The target is LIM domain only protein 3.

Target sequence: MQKQEKSFGIQMLSVQPDTKPKGCAGCNRKIKDRYLLKALDKYWHEDCLKCACCDCRLGEVGSTLYTKANLILCRRDYLRLFGVTGNCAACSKLIPAFEMVMRAKDNVYHLDCFACQLCNQRFCVGDKFFLKNNMILCQTDYEEGLMKEGYAPQVR

Starting binder sequence: PPGPMPDEAVLDRLKRLIERFEDVAKNPEKYDENQRKVAKILAKRRKKELPKQEKVFRKWIKENQ

The two are predicted to dock like this:
């Protein structure tokens, strides 16, 4: 079984009256309801196909489910558990969801990448930092850059 | 705005994920044996990761004061 598969479709099907009832993969009982769900090449009661983390009914919240390590998950919980926070705005590499990050505006950074991008000085707790052209700058380099451009609008 | 600080919400997310998977592992009414075993493994993995990220957080604070 390939562990790289992430999302799978959920289909609602009607039960044919004169066919053998399908077994539910969740509770192992025959499905006698008029409708059932098909997912993961198995059949499920509507109430038996649920997210392992939040118990939401997956047939009600969307048309897909996610799997990891044999657990069935909704998209929200899958992304919270196994997704990525994003790409580091300094080094462009991915940051896993469980790794500590720095945030500035809409950007995320590895902790070790959060430094002035001109002088490479790290920031102490409480230091001011500035974003210019999506680059992190210390106060000194930010102010010096404004002076070289011939304009320094007052920013407080 | 306050100066730069690592995003502590990562630690809270790890704690909640551990709790969720431990709850799955303890619920034979909703989850079969295989699902509960997998939940134990995932909780164990995150229990190892949480102190690592706490150490990274504390190290950053110590080094950047």
């Amino acid at each position: 079984m390939q562990k790289q598969e992430k999302s799978f479709g959920i289909q609602m099907l009607s039960v044919q009256p004169d066919t053998k009832p399908k077994g539910c993969a969740g509770c192992n009982r025959k499905i006698k309801d008029r409708y059932l769900l098909k997912a993961l090449d198995k059949y499920w009661h509507e109430d038996c196909l649920k997210c392992a983390c939040c118990d939401c009914r997956l047939g009600e919240v969307g048309s897909t489910l996610y799997t990891k390590a044999n657990l069935i998950l909704c998209r929200r919980d899958y992304l919270r558990l196994f997704g990525v926070t994003g790409n580091c705005a300094a080094c462009s590499k991915l940051i896993p969801a469980f790794e500590m990050v720095m945030r500035a505006k809409d950007n995320v950074y590895h902790l070790d990448c959060f430094a002035c991008q001109l002088c490479n000085q790290r920031f102490c707790v409480g230091d001011k930092f500035f974003l210019k052209n999506n680059m992190i700058l210390c106060q000194t380099d930010y102010e010096e850059g404004l002076m070289k451009e011939g304009y320094a609008p007052q920013v407080r | 705005p306050p100066g730069p600080m690592p995003d502590e919400a990562v630690l809270d997310r790890l704690k909640r994920l551990i709790e969720r998977f431990e709850d799955v592992a303890k619920n034979p009414e909703k989850y079969d044996e295989n699902q509960r075993k997998v939940a134990k493994i995932l909780a164990k993995r995150r229990k190892k990761e949480l102190p690592k990220q706490e150490k990274v957080f504390r190290k950053w604070i110590k080094e950047n004061q």

All structures and binding outcomes here are computed, not measured.

The first variant changes the binder's M to F at position 5 and L to N at position 17. M5, in the opening loop, rests against the target's V125, while L17, in the first helix, meets the target's L81. Introducing these edits lowers the predicted affinity, so the starting design stays. The variant has no reliable modelled placement on the target, leaving no contacts to show which edit is responsible.

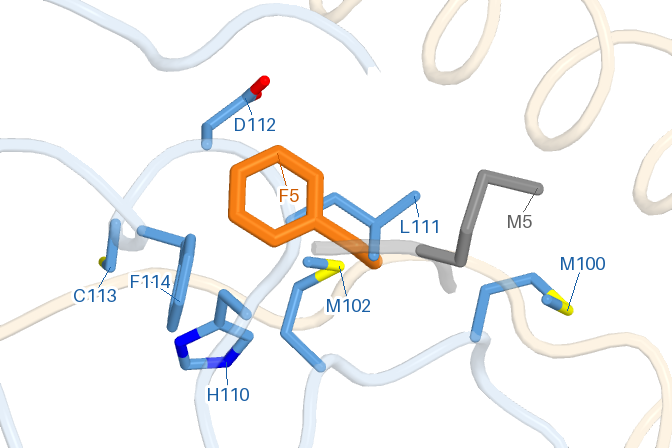
M to F at position 5, overlaid on the earlier pose near target M102, L111 and F114, with the old side chain gray, the new one orange and target residues blue. In every panel, a dashed line is a polar contact in that particular model; the description keeps to bonds found in a majority of the models.

Next come D to S at position 32 and R to F at position 46. D32, in the loop between the helices, has no steady partner, and R46, in the second helix, only grazes target L81 and F98. Predicted binding is much stronger, and both edits are carried forward. F46 settles against L81 and F98, while S32 makes no lasting contact and binder K30 loses its salt bridge to target D55. An aromatic ring probably suits that greasy patch better than a charge does, though the two edits are not tested separately.

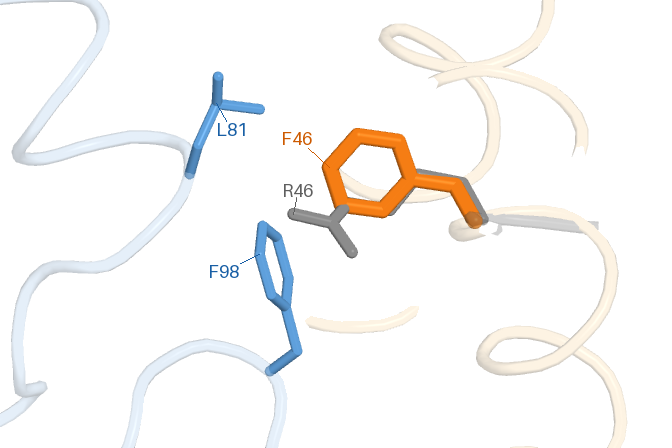
R to F at position 46 beside target L81 and F98, with the old binder overlaid on the new pose.

The third variant pairs L to D at position 17 with W to E at position 60. In the best design so far, L17 touches target F98, and W60, late in the second helix, covers target M102, L111 and V125. The prediction is sharply reduced binding, and neither edit stays. No dependable pose emerges. Putting a charge where a large ring meets nonpolar side chains is a plausible cost, but D17 may contribute too.

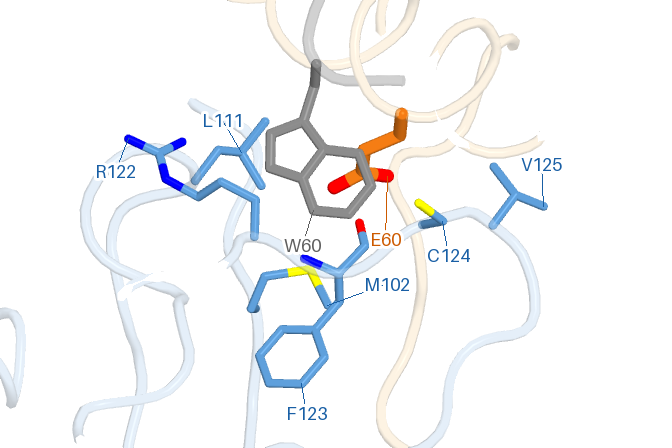
W to E at position 60, with target M102, L111 and V125.

A single edit, M to E at position 5, replaces the methionine lying against target V125. It greatly lowers the predicted affinity and is dropped. The binder again cannot be placed with confidence, so the reason is a guess: a carboxylate is costly to strip of water and offers little to a valine.

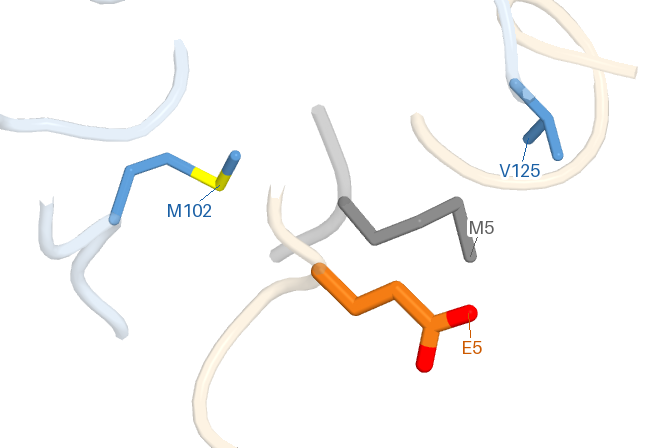
M to E at position 5, near target M102 and V125.

Another variant combines L to E at position 17 with R to Y at position 45, in the second helix. The old residues contact target F98 and F82, respectively. Modelled binding is stronger, making this the best design so far. E17 forms a salt bridge with target R80 while lying against L81 and F98, and Y45 only brushes F82. Binder S32 and Q35 also gain hydrogen bonds, to target D55 and the C53 backbone respectively. Glutamate may be long enough to reach the positive charge while keeping its carbons on the nonpolar patch, although the gain belongs to the pair of edits.

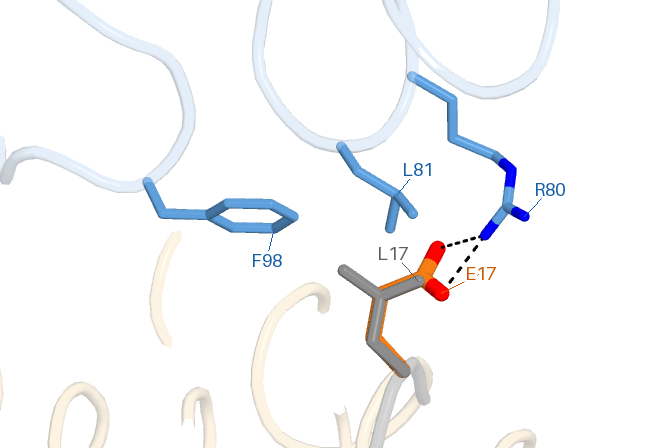
L to E at position 17, with target R80, L81 and F98.

Now take R to W at position 13 and W to M at position 60. R13, in the first helix, touches target F98 and sits near the like charge of target R103, while W60 spans target M102, L111 and V125. The computed verdict is a large loss of binding, and both edits are discarded. W13 reaches L81 and F98, but M60 holds on to M102 alone. The lost coverage at position 60 may outweigh any relief from charge repulsion at 13.

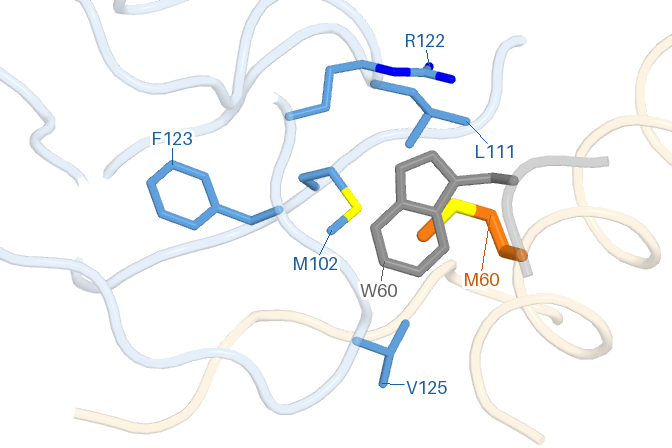
W to M at position 60, with target M102, L111 and V125.

The next edits are F to E at position 46 and W to L at position 60. They replace the ring on target L81 and F98 and the ring on target M102, L111 and V125. Introducing them lowers the expected affinity steeply, so both rings stay. There is no trustworthy pose to inspect, but a charge at one hydrophobic patch and a smaller side chain at the other could each do harm.

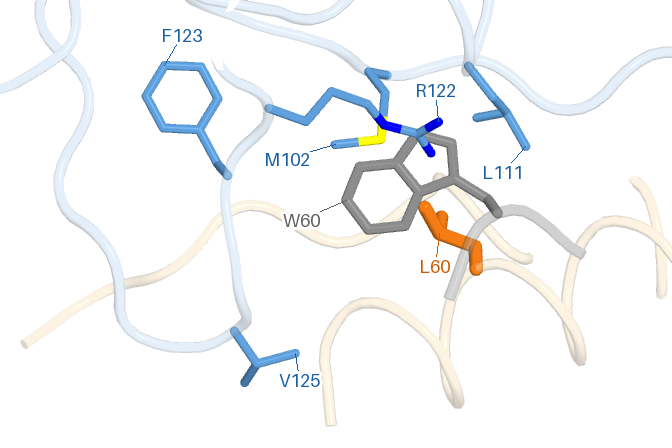
W to L at position 60, near target M102, L111 and V125.

P to M at position 6 comes with F to Y at position 57. P6, in the opening loop, nestles against target M100, M102 and L111, and F57, in the second helix, also meets M100. Predicted binding is much weaker, and the pair is set aside. Both new residues keep the old partners, but binder M5 leaves target V125 for a backbone hydrogen bond with target R103, and binder E17 loses its salt bridge. Proline's rigid backbone may have been holding the loop in shape, though an effect of the added hydroxyl at 57 cannot be excluded.

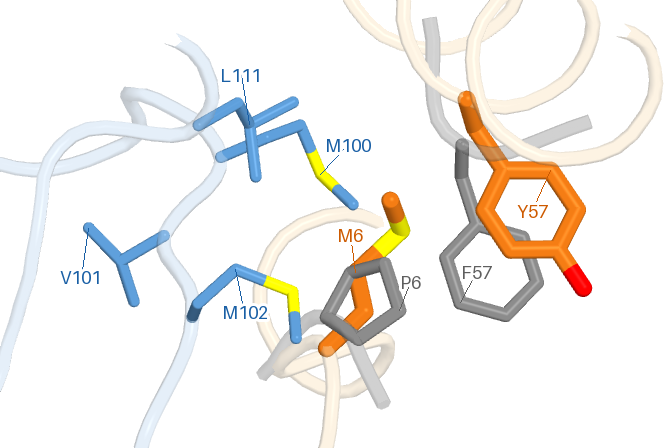
P to M at position 6 and F to Y at position 57, with target M100, M102 and L111.

In the first helix, L to G at position 11 and L to V at position 14 shorten side chains that touch target M100 and F98, respectively. The prediction is greatly reduced binding, so the leucines remain. G11 has no stable contact, and although V14 still reaches F98, binder R13 and E17 no longer do. Lost hydrophobic bulk is a likely cause, and both glycine and valine favor a helix less than leucine does.

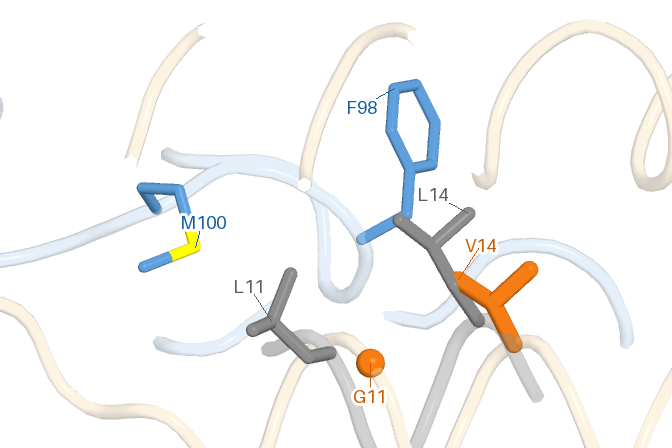
L to G at position 11 and L to V at position 14, with target F98 and M100.

At opposite ends of the binder sit P to L at position 4 and N to R at position 64. P4 lies against target F114, F123, D127 and F129, and N64 shares a backbone hydrogen bond with target V125. These edits leave the predicted affinity about the same and are not carried forward. L4 keeps the phenylalanines and trades D127 for target M102. R64 keeps the backbone bond and touches target C124, but approaches the positive charge of target R122. Preserving the aromatic contacts and the backbone bond may be why little changes.

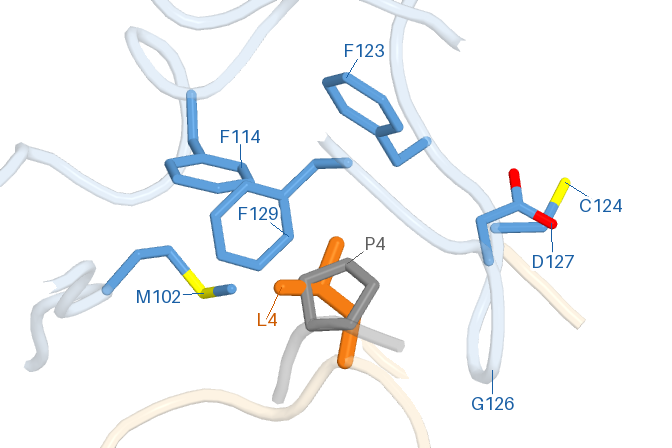
P to L at position 4, with target M102, F114, F123 and F129.

On its own, P to R at position 4 alters the same proline beside the target's phenylalanine cluster and D127. Computed binding is weaker, and proline stays. R4 contacts target M102, F114 and F129 and hydrogen bonds to the R103 backbone, but gives up F123 and D127. This aromatic surface seems to prefer a nonpolar side chain to a long, charged one.

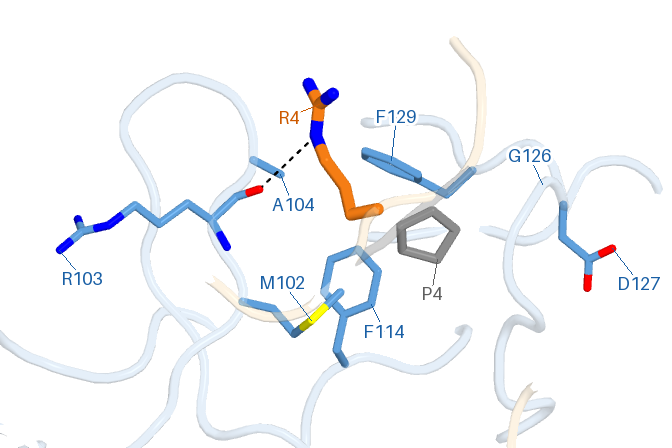
P to R at position 4, with target M102, R103, F114 and F129.

The following variant has D to V at position 7 and Q to R at position 35. D7, in the opening loop, forms a salt bridge with target R103 and a backbone hydrogen bond with V101. Q35, early in the second helix, bonds to the target's C53 backbone and touches D55. The pair is predicted to reduce binding and is not kept. Those hydrogen bonds survive, and R35 gains a salt bridge with D55, but V7 cannot pair with R103's charge, and binder S32 loses its bond to D55. The new charge pair apparently fails to repay the losses.

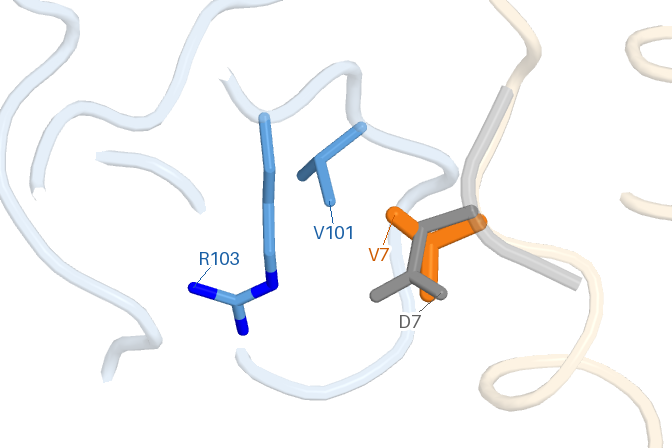
D to V at position 7, with target V101 and R103.

P to Y at position 6 changes only the proline resting on target M100, M102 and L111. Introducing it lowers the modelled affinity by a wide margin, so it is dropped. Y6 contacts target M102 and V125, while binder M5 again swaps V125 for the target's R103 backbone. The recurring shift suggests that a compact, rigid residue here helps position the loop.

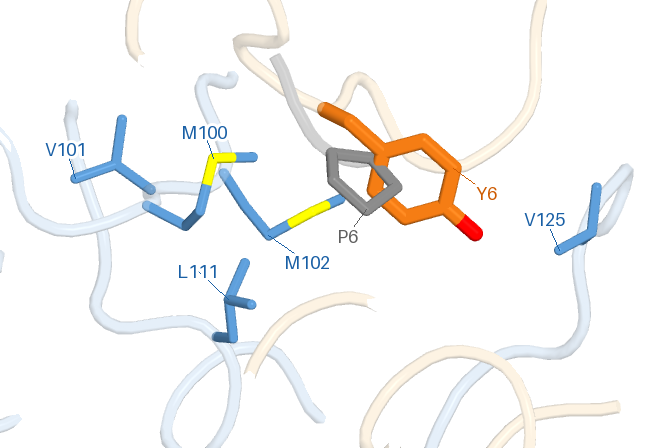
P to Y at position 6, with target M100, M102, L111 and V125.

P to R at position 4 now appears with L to V at position 14, changing the residues on the target's phenylalanine cluster and on its F98. Predicted binding is much weaker, and neither edit is retained. R4 merely skims target M102, R103 and V125, and the binder's tip makes new backbone bonds to target G126 and F129. V14 keeps F98, but binder R13 loses it. The drop is larger than with R4 alone, suggesting that shortening L14 carries its own cost.

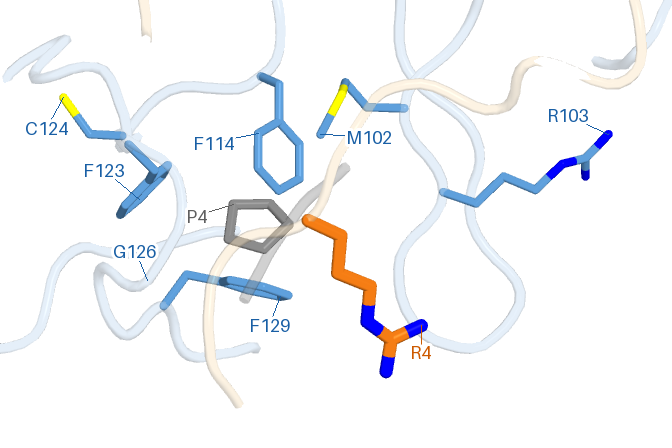
P to R at position 4, near target M102, R103, F114 and F129.

Within the opening loop, G to L at position 3 joins P to F at position 6. G3 lightly brushes target G126 and D127, and P6 sits on target M100, M102 and L111. The computed result is a large reduction in binding, leaving the best design so far unchanged. L3 hardly reaches target F129. F6 keeps proline's partners, yet binder P4 loses target F123 and binder M5 loses target V125. This again fits a role for proline in shaping the loop, though losing glycine's flexibility may also matter.

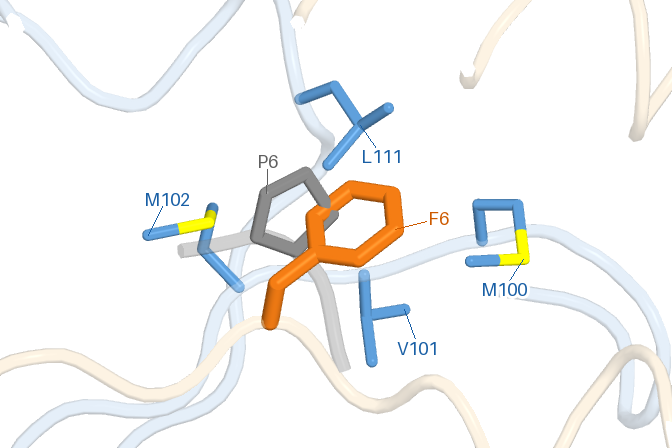
P to F at position 6, with target M100, M102 and L111.

In the second helix, V to A at position 38 trims a side chain that meets target A52 and L71. This edit raises the predicted affinity and joins the best design so far. A38 keeps the same partners, while binder I41 gains target L71, and binder L42 and F46 gain target F82. The smaller residue probably lets the helix settle more snugly, and alanine's preference for helices may help.

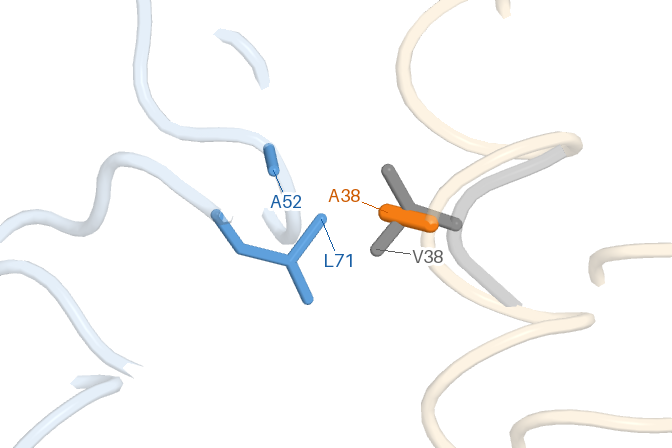
V to A at position 38, with target A52 and L71.

Built on that design, F to D at position 46 accompanies N to D at position 64. F46 now touches target L81, F82 and F98, and N64 has its backbone bond to target V125. Binding is predicted to be far weaker, and both edits are discarded. Neither aspartate holds a steady contact. A short, charged side chain is probably a poor substitute for the ring at 46, although the lost bond at 64 may share the blame.

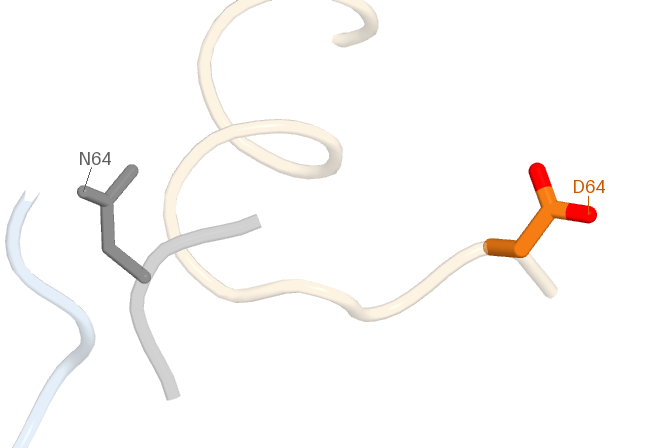
N to D at position 64, with the old binder overlaid on the new pose and no target residue near enough to draw.

The best design overall carries L to E at position 17, D to S at position 32, V to A at position 38, R to Y at position 45 and R to F at position 46. Its predicted binding is far stronger than the starting design's, and its interface is modelled with confidence.

Final binder sequence: PPGPMPDEAVLDRLKREIERFEDVAKNPEKYSENQRKAAKILAKYFKKELPKQEKVFRKWIKENQ

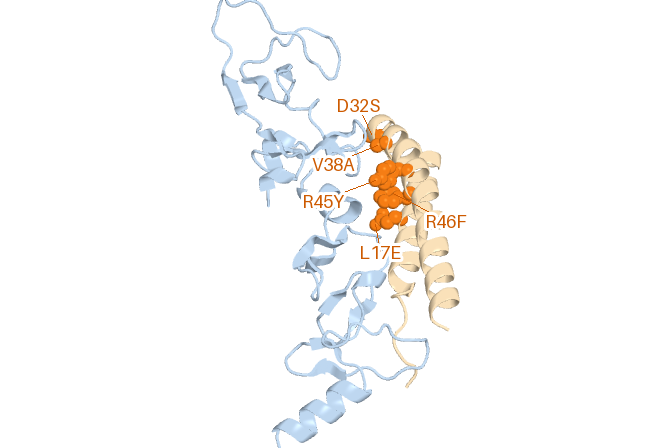
The whole final complex, with the target pale blue, the binder pale orange and the side chains that differ from the start as orange spheres.

For this target, the predictions favor broad hydrophobic coverage. On the binder, that means an aromatic ring at 46 against target L81, F82 and F98, and tryptophan at 60 across target M102, L111 and V125. Leucines at 11 and 14 cover target M100 and F98, while a small alanine at 38 appears to let its neighbors reach target L71 and F82. In the opening loop, the favored residues are a nonpolar one at 4 for the target's phenylalanine cluster, methionine at 5 and proline at 6.

Around those patches, the favored design places binder D7 and E17 opposite target R103 and R80, with neutral, polar S32 and Q35 near target D55. The predictions argue against charges at binder positions 4, 5, 46 and 60, smaller side chains at 11, 14 and 60, and bulky replacements for P6. The evidence is most direct at positions 4, 5, 6 and 38, where single edits isolate the effect, and the other preferences are inferred from paired edits.